# Designing a minibinder for a DUF3846 domain-containing protein

The target is a DUF3846 domain-containing protein from Kiritimatiellia bacterium, possibly a single domain of it.

Target sequence: MNNVLCLGGDAEARDSNERNAKMTRAKVLKIPARGEWSFDEVETDGEGCIQLEAMQSLVGGDIERWCLQGHGLDGLDLFLDEEGKLKEKSYNPKATILSMILLHDDCIVGDAFVCGSDAEGNSVGLTESQELALRRRLSDLGI

Starting minibinder sequence: RWLLRRRGALGRLARRVGPRIPPAVWDDLERYESPRTIDAFLRIVEHADDIDEEAMRETLRALARL

This is the structural model for those sequences.
């Protein structure tokens, strides 16, 4: 009896909490210039969009966006400080290698992070499949 | 060091960047790496003012896996 009542109420409450958590928190991949990457949660606007202030705090400045491509990473964005080189921030080896596009002409400096994007171009949290793709890619690159 | 004697764009890049590369990293580049990987690595070192040997090795290992 208790399990049936709990499951009925818990299932509905659990579903509502899961939708609310997806709307209030967003999972991102943090890639600091020094040390290891990690998956963390950041605040949203309550509708799943990562707030600009949170993005700026993650990189320590105004943001610059780089689209990731290939290896299951299509639709993901890497963000960095647009003035990181002017500020003489440290080289970020993991972000530089993960971006691949920048290997031809440039490098990434400073703290960076990866998140998803929606059809309107808003920055949103990573899905479970996107997290898995990132973990696989990081492992394949040995970073 | 054959990279330092190489003619063309890769040789010029190697001579420009070479003073910043520790000998052990230079040995790895010349012994084990393709011209494409060497070019990518040297360009990164040129643009990364504060890259140290540990970061160079991490970068090179990752580039070699591409």
């Amino acid at each position: 009896m208790n399990n049936v009542l709990c499951l009925g109420g818990d299932a509905e409450a659990r579903d509502s909490n899961e939708r609310n958590a997806k709307m209030t928190r967003a999972k991102v991949l943090k890639i600091p210039a020094r040390g290891e990457w990690s998956f963390d949660e950041v605040e949203t606007d309550g509708e799943g969009c990562i707030q600009l202030e949170a993005m700026q705090s993650l990189v320590g400045g105004d943001i610059e966006r780089w689209c990731l491509q290939g290896h299951g990473l299509d639709g993901l964005d890497l963000f960095l400080d647009e003035e990181g080189k002017l500020k003489e921030k440290s080289y970020n080896p993991k972000a530089t290698i993960l971006s691949m596009i920048l290997l031809h002409d440039d490098c990434i400096v400073g703290d960076a992070f990866v998140c998803g994007s929606d059809a309107e171009g808003n920055s949103v949290g990573l899905t479970e499949s996107q997290e898995l793709a990132l973990r696989r890619r990081l492992s394949d690159l040995g970073i | 060091r054959w990279l330092l004697r190489r003619r063309g764009a890769l040789g010029r890049l190697a001579r420009r960047v070479g003073p910043r590369i520790p000998p052990a990293v230079w040995d790895d580049l010349e012994r084990y790496e393709s011209p494409r990987t060497i070019d990518a690595f040297l360009r990164i070192v040129e643009h990364a003012d504060d890259i140290d040997e540990e970061a160079m090795r991490e970068t090179l290992r990752a580039l070699a896996r591409l």

All structures and outcomes described here were computed, and none was measured in an experiment.

## The binder's helix 4 and C-terminus

Round 1 made the substitution L66E at the binder's C-terminus, where leucine had packed against target M100 and L141. With L66E, the binder was predicted to grip the target far worse than the parent sequence, the best design so far and at this point the starting one. No reliable bound arrangement emerged. Glutamate is costly to strip of water, and these nonpolar neighbors probably offered its charge nothing in return.

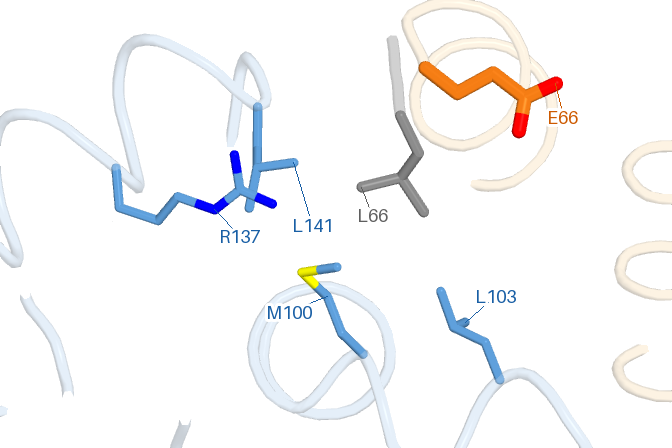
L66E overlaid on the parent's pose, with the old side chain in gray, the new one in orange, and target M100, L103, R137 and L141 in blue. Each close-up shows one of several predicted models, with close polar atoms joined by dashes; the text follows the consensus of the predictions, so the two can differ.

Round 2 tried T59W in helix 4, replacing a threonine that was hydrogen-bonded to target Y91. The variant was computed to be a worse binder than the parent sequence, and its placement on the target was uncertain. Tryptophan removes the hydroxyl and adds a large ring system, so a lost hydrogen bond, crowding or both could have been responsible.

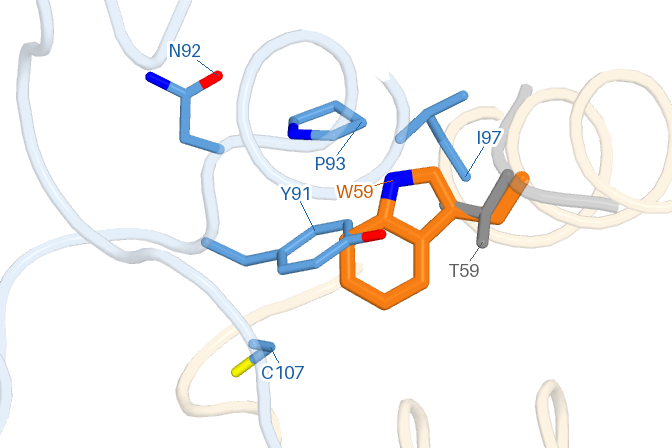
T59W overlaid on the parent's pose, near target Y91, P93 and I97.

Round 3 introduced A55F one helical turn earlier, where alanine lay against target Y91. The modelled association with the target deteriorated, leaving no dependable pose. Phenylalanine can pack well against tyrosine, but it needs room, and this position may have had space only for a small side chain.

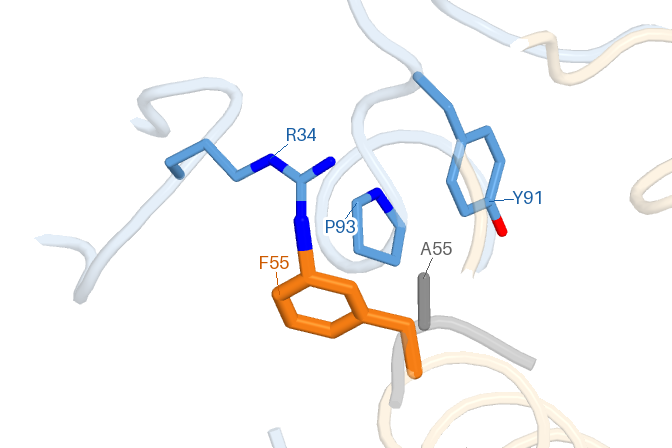
A55F with target R34, Y91 and P93.

## Helix 3 and the loop around target Y91

Round 4 tested I44V in the binder's helix 3, whose isoleucine also rested on target Y91. The predicted grip on the target stayed about the same, and the parent sequence was retained. Valine kept the Y91 contact and touched target L102, while binder L63 lost contact with target I97. Both side chains are branched and nonpolar, which likely made the missing carbon easy to tolerate.

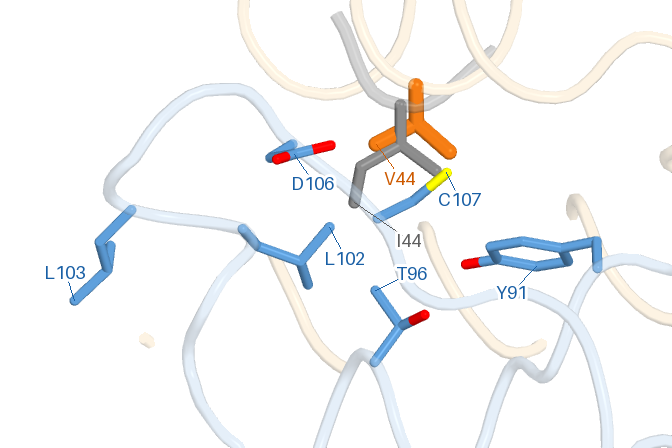
I44V with target Y91, L102, D106 and C107.

Round 5 placed A48K in the loop between helices 3 and 4, at another alanine in contact with target Y91. The prediction made this variant a far worse binder than the parent sequence. It could not be positioned with confidence. A long, charged side chain probably did not fit where a methyl group had sat against the aromatic ring.

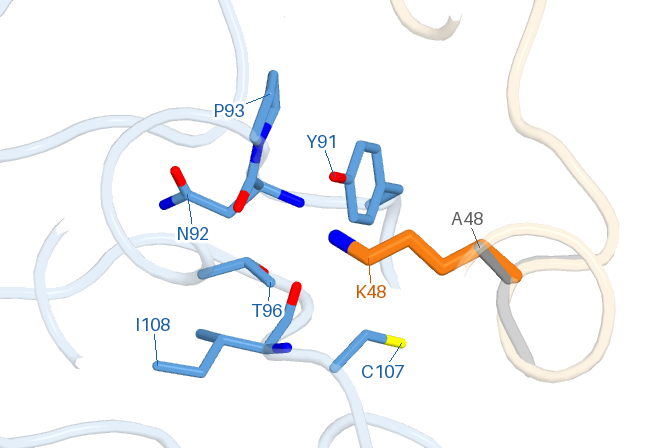
A48K overlaid on the parent's pose, near target Y91, T96 and C107.

## Helix 4 along target P93, K94 and I97

Round 6 made E58A in helix 4. The glutamate had packed on target P93 and formed a salt bridge with target K94. In the model, association weakened and the binding pose became uncertain. Alanine has neither the charge to pair with lysine nor the reach of glutamate, and this substitution alone could not separate the two losses.

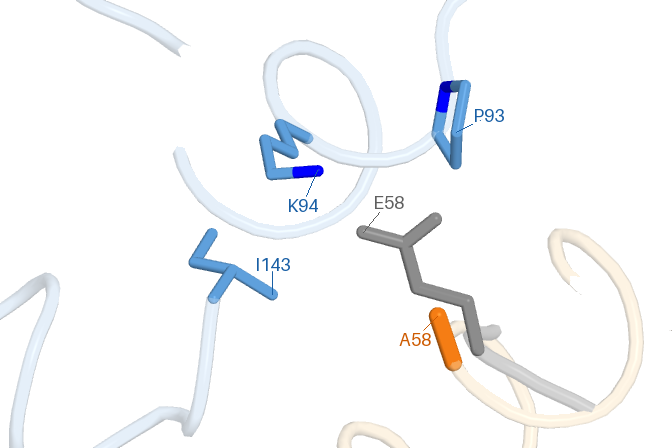
E58A with target P93, K94 and I143.

Round 7 tried L63D near the end of helix 4, where leucine contacted target I97. The binder was expected to grip the target far worse, and no trustworthy complex was obtained. Aspartate put a charge at a hydrophobic contact and is also a poorer helix former than leucine. Either property could have contributed.

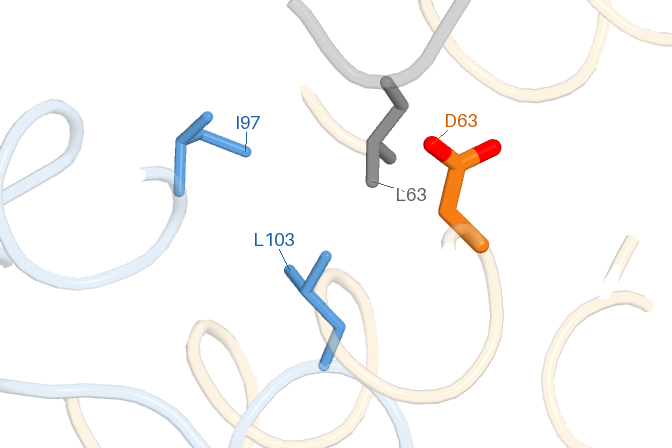
L63D overlaid on the parent's pose, near target I97 and L103.

In round 8, A62Q replaced the neighboring alanine, which likewise leaned on target I97. This variant was predicted to be a worse binder than the parent sequence, with no well-defined position on the target. Glutamine suits helices, so the likelier difficulty was fitting a longer, polar side chain into a close nonpolar contact.

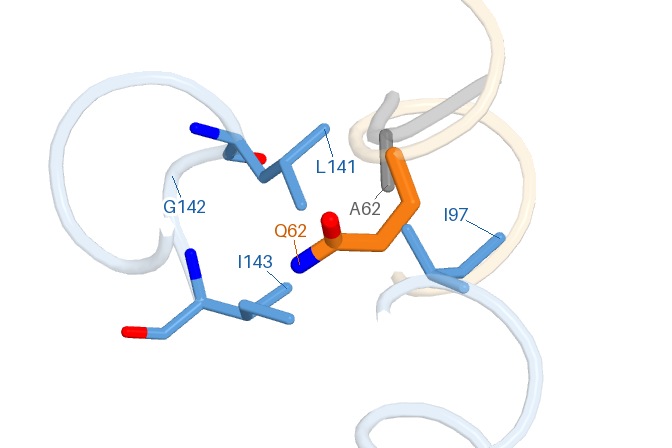
A62Q overlaid on the parent's pose, near target I97, L141, G142 and I143.

Round 9 returned to the leucine that packed on target I97, this time with L63P. The computed association deteriorated sharply, again without a credible pose. Proline lacks the backbone NH that a helix uses for hydrogen bonding, and it offers less nonpolar reach. Together with L63D, this suggested that position 63 needed a sizeable hydrophobic residue compatible with a helix.

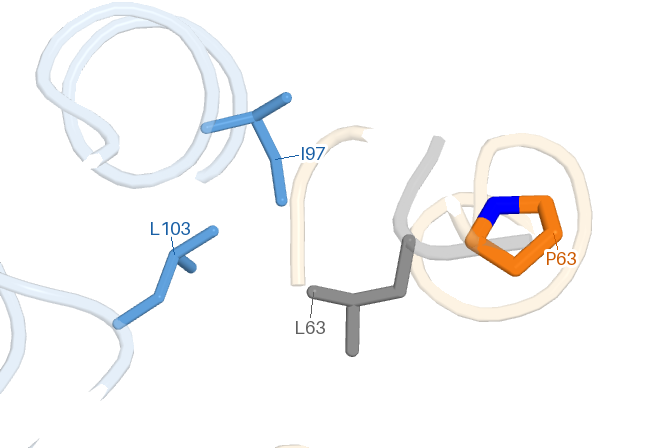
L63P overlaid on the parent's pose, near target I97 and L103.

## The connecting loop and helix 4

Round 10 made D50K in the binder's connecting loop. The aspartate had packed against and hydrogen-bonded to target S90, and had also bonded to the backbone of target Y91. With D50K, the binder was predicted to grip the target far better, and this variant became the parent sequence.

K50 packed on target E88 and hydrogen-bonded to its backbone, while its own backbone bonded to that of target Y91. Elsewhere, binder E58 gained packing on target K94, and binder R65 gained a hydrogen bond to the backbone of target D140. Lysine's length and its ability to donate to a backbone carbonyl plausibly suited this target loop. Replacing a negative charge with a positive one near E88 may also have helped, although no salt bridge was seen.

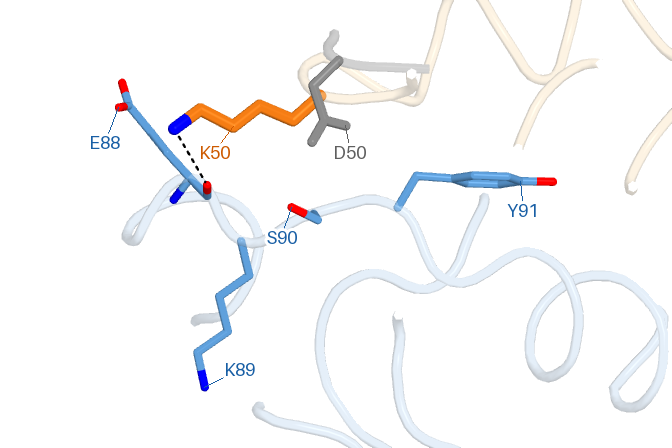
D50K with target E88, K89, S90 and Y91.

Round 11 tested E58Q on the new parent, in which the glutamate packed on target P93 and K94 and paired with the charge of K94. The variant was modelled as a worse binder than the parent sequence. Q58 kept only the P93 contact. Binder L63 and L66 moved from target I97 and M100, respectively, onto target L102, and binder R43 met target D105 as binder R65 left target G142. Since glutamine is nearly the size of glutamate but neutral, the result pointed to the salt bridge as the important feature.

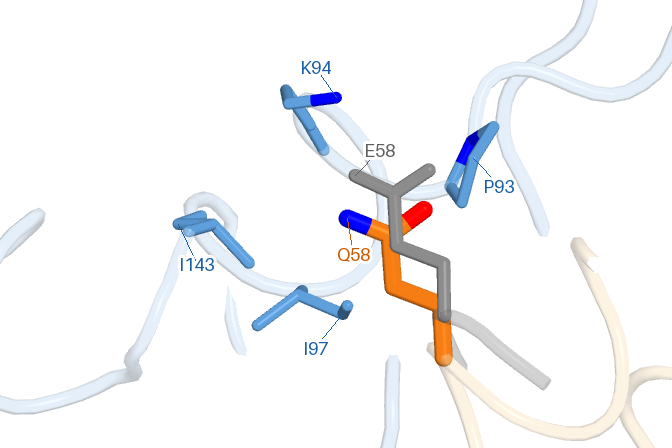
E58Q with target P93, K94, I97 and I143.

Round 12 tried A48V at the loop alanine resting on target Y91. The predicted association declined. Valine still touched Y91, but binder L63 lost target I97, and binder R65 lost target L141 and G142. Binder D49 came close to the like-charged target E88, and new packing of binder K50 on target S90 and binder E58 on target I143 did not appear to compensate. Even a modest, nonpolar enlargement may have shifted the binder, which agreed with A48K in suggesting a tight space.

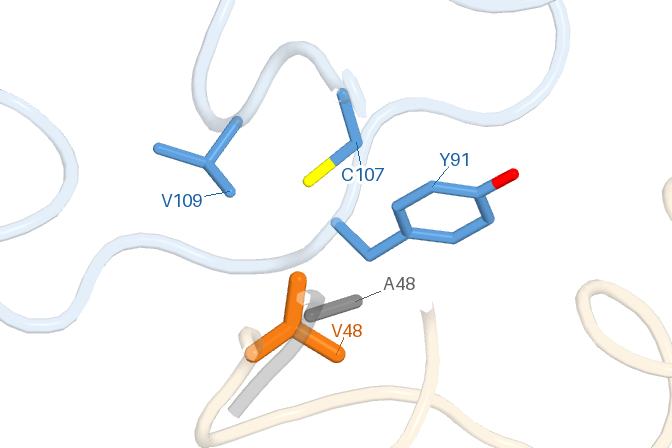
A48V with target Y91, C107 and V109.

## The target's hydrophobic patch near M100 and L102

Round 13 made L66V, shortening the binder's terminal leucine, which lay against target M100 and L141. The computed grip on the target was worse. Valine held on to M100 but no longer reached L141. Nonpolar character alone therefore seemed insufficient here, and the length of leucine probably mattered too.

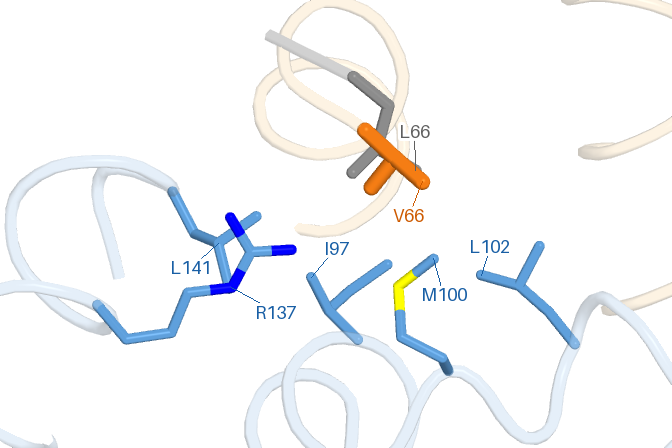
L66V with target M100, L102 and L141.

Round 14 introduced L63F at the helix 4 leucine that contacted target I97. This variant was predicted to be a better binder than the parent sequence and took its place, now carrying D50K+L63F. Phenylalanine packed on target L102 instead of I97. Binder R43 gained packing on target D105, while binder H47 lost it. Unlike aspartate and proline, the aromatic side chain supplied a broad nonpolar surface without disrupting the helix, which likely explained the gain. It came despite new like-charge approaches of binder D39 to target D105 and binder D49 to target E88.

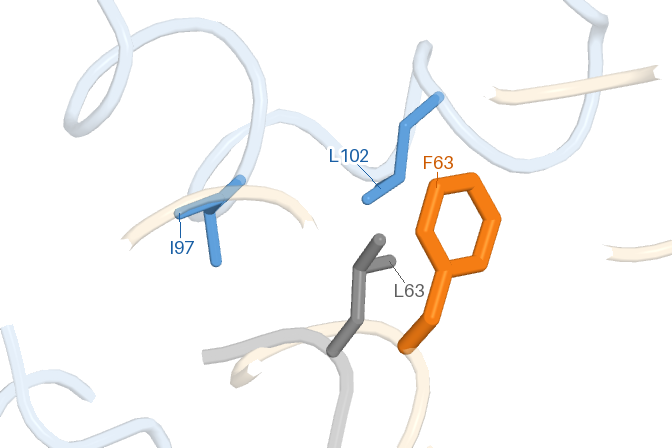
L63F with target I97 and L102.

## Contacts at target K94 and Y91

Round 15 tested E58I. In this parent, the binder's glutamate touched target P93, K94 and I143 and maintained its salt bridge to K94. Association was predicted to deteriorate. Isoleucine contacted only P93, and relief of the like-charge approach between binder D39 and target D105 was evidently not enough. Small, neutral polar and hydrophobic replacements had now each fared worse than glutamate, strengthening the inference that this position needed its negative charge.

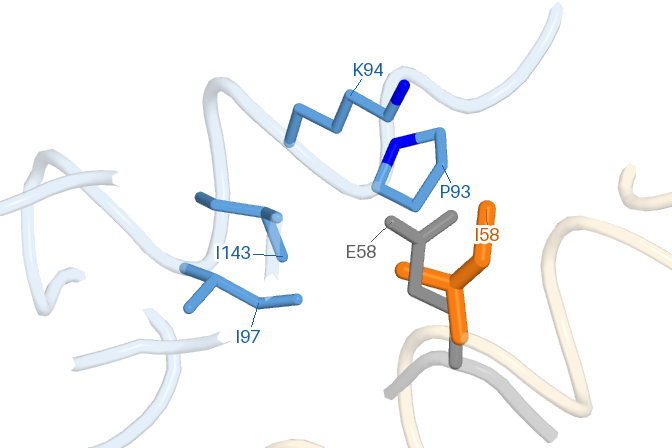
E58I with target P93, K94, I97 and I143.

Round 16 made I51M in the connecting loop, where isoleucine packed against target Y91. The binder was modelled as gripping the target far worse, and no convincing pose was found. The contacts did not explain so large a loss from a fairly conservative substitution. Possibly the branched isoleucine held the loop in shape in a way that flexible methionine could not.

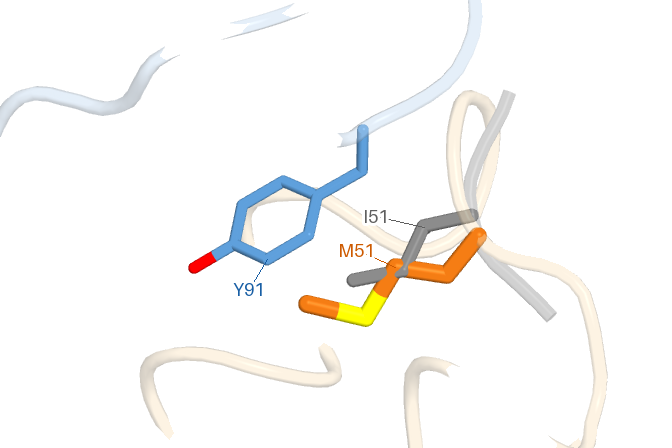
I51M with target Y91.

## From target D105 across to P93

Round 17 tried A40H in helix 3, at an alanine that only grazed target L102 and D105. The variant was computed to be a worse binder than the parent sequence. Histidine packed on target M100 and D105 and hydrogen-bonded to the backbone of target H104. However, binder I44, F63 and L66 all lost target L102, while picking up target C107, M100 and L141, respectively. The larger side chain seemed to have made its own contacts at the expense of the hydrophobic packing around L102.

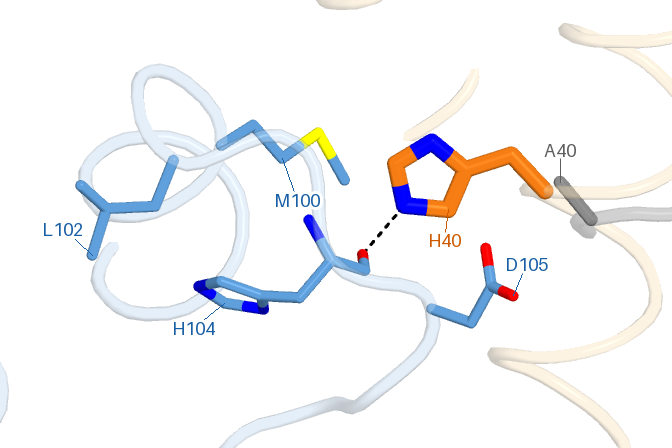
A40H with target M100, L102, H104 and D105.

Round 18 made L66R at the binder's terminal leucine, which in this parent lay on target M100, L102 and L103. The modelled association weakened. The binder adopted a different pose, in which arginine made no lasting contact with the target. As with glutamate, a charged end group was probably a poor match for this nonpolar patch, even on a long side chain.

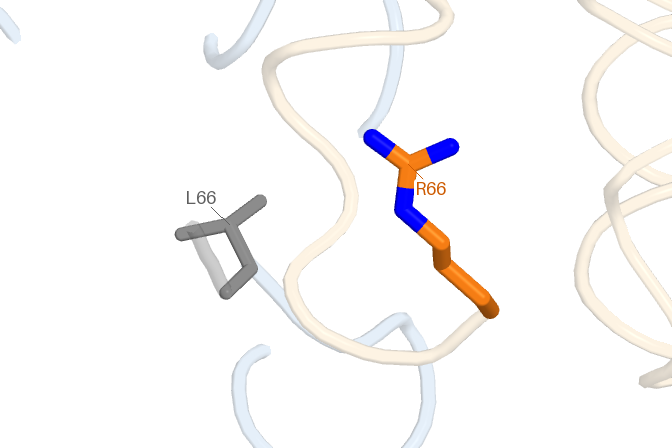
L66R with the parent binder overlaid on the variant's pose and no target residue near enough to be drawn.

Round 19 tested A55S in helix 4, where alanine touched target Y91 and P93. With A55S, the predicted grip on the target improved, and the substitution was kept. Serine preserved both contacts, and binder I44 gained packing on target D106. No new hydrogen bond from serine to the target appeared, so the contacts did not clearly account for the improvement. The contrast with A55F suggested that staying small was a requirement.

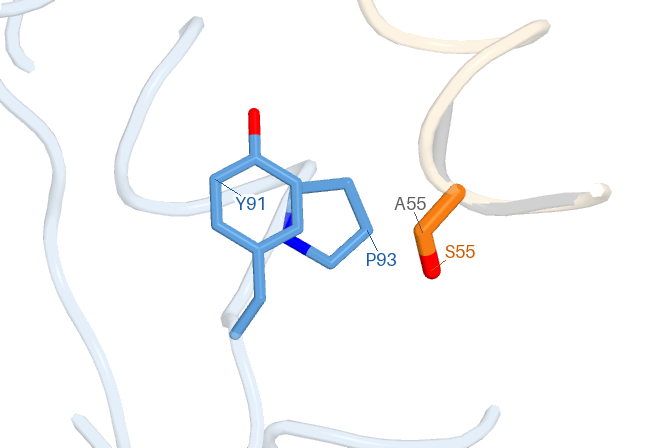
A55S with target Y91 and P93.

## What the target wants from a binder

The best design carried D50K+A55S+L63F. It was predicted to bind far better than the starting design, with a confidently modelled interface.

Final sequence: RWLLRRRGALGRLARRVGPRIPPAVWDDLERYESPRTIDAFLRIVEHADKIDEESMRETLRAFARL

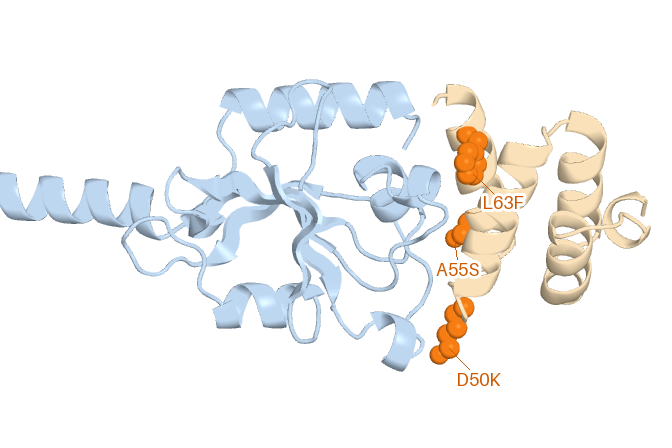
The final complex, with the target in pale blue, the binder in pale orange and the side chains that differ from the start as orange spheres.

The predictions favored a close fit around target Y91, which was surrounded by binder I44, A48, I51, S55 and T59. Position 48 did best as alanine, 51 as isoleucine and 55 as serine, while 44 accepted either isoleucine or valine. Threonine at 59 supplied a hydrogen bond to the tyrosine. Added bulk at 48, 55 or 59 was disfavored, as was methionine at 51.

Among the polar contacts, the predictions favored lysine at binder position 50, reaching the backbone of target E88, and glutamate at 58, paired with target K94. The final model also had a salt bridge from binder D52 to target R34, and hydrogen bonds from binder H47 and R65 to the backbones of target D105 and D140. These were never varied, nor were binder D39 and D49, which remained near like charges on the target.

For the hydrophobic surface formed by target I97, L102, L103 and L141, the predictions favored alanine at binder position 62, phenylalanine at 63 and leucine at 66, with alanine left at nearby position 40. The substitutions to avoid there were a charge at 63 or 66, proline at 63, a shorter side chain at 66, and larger polar residues at 40 or 62.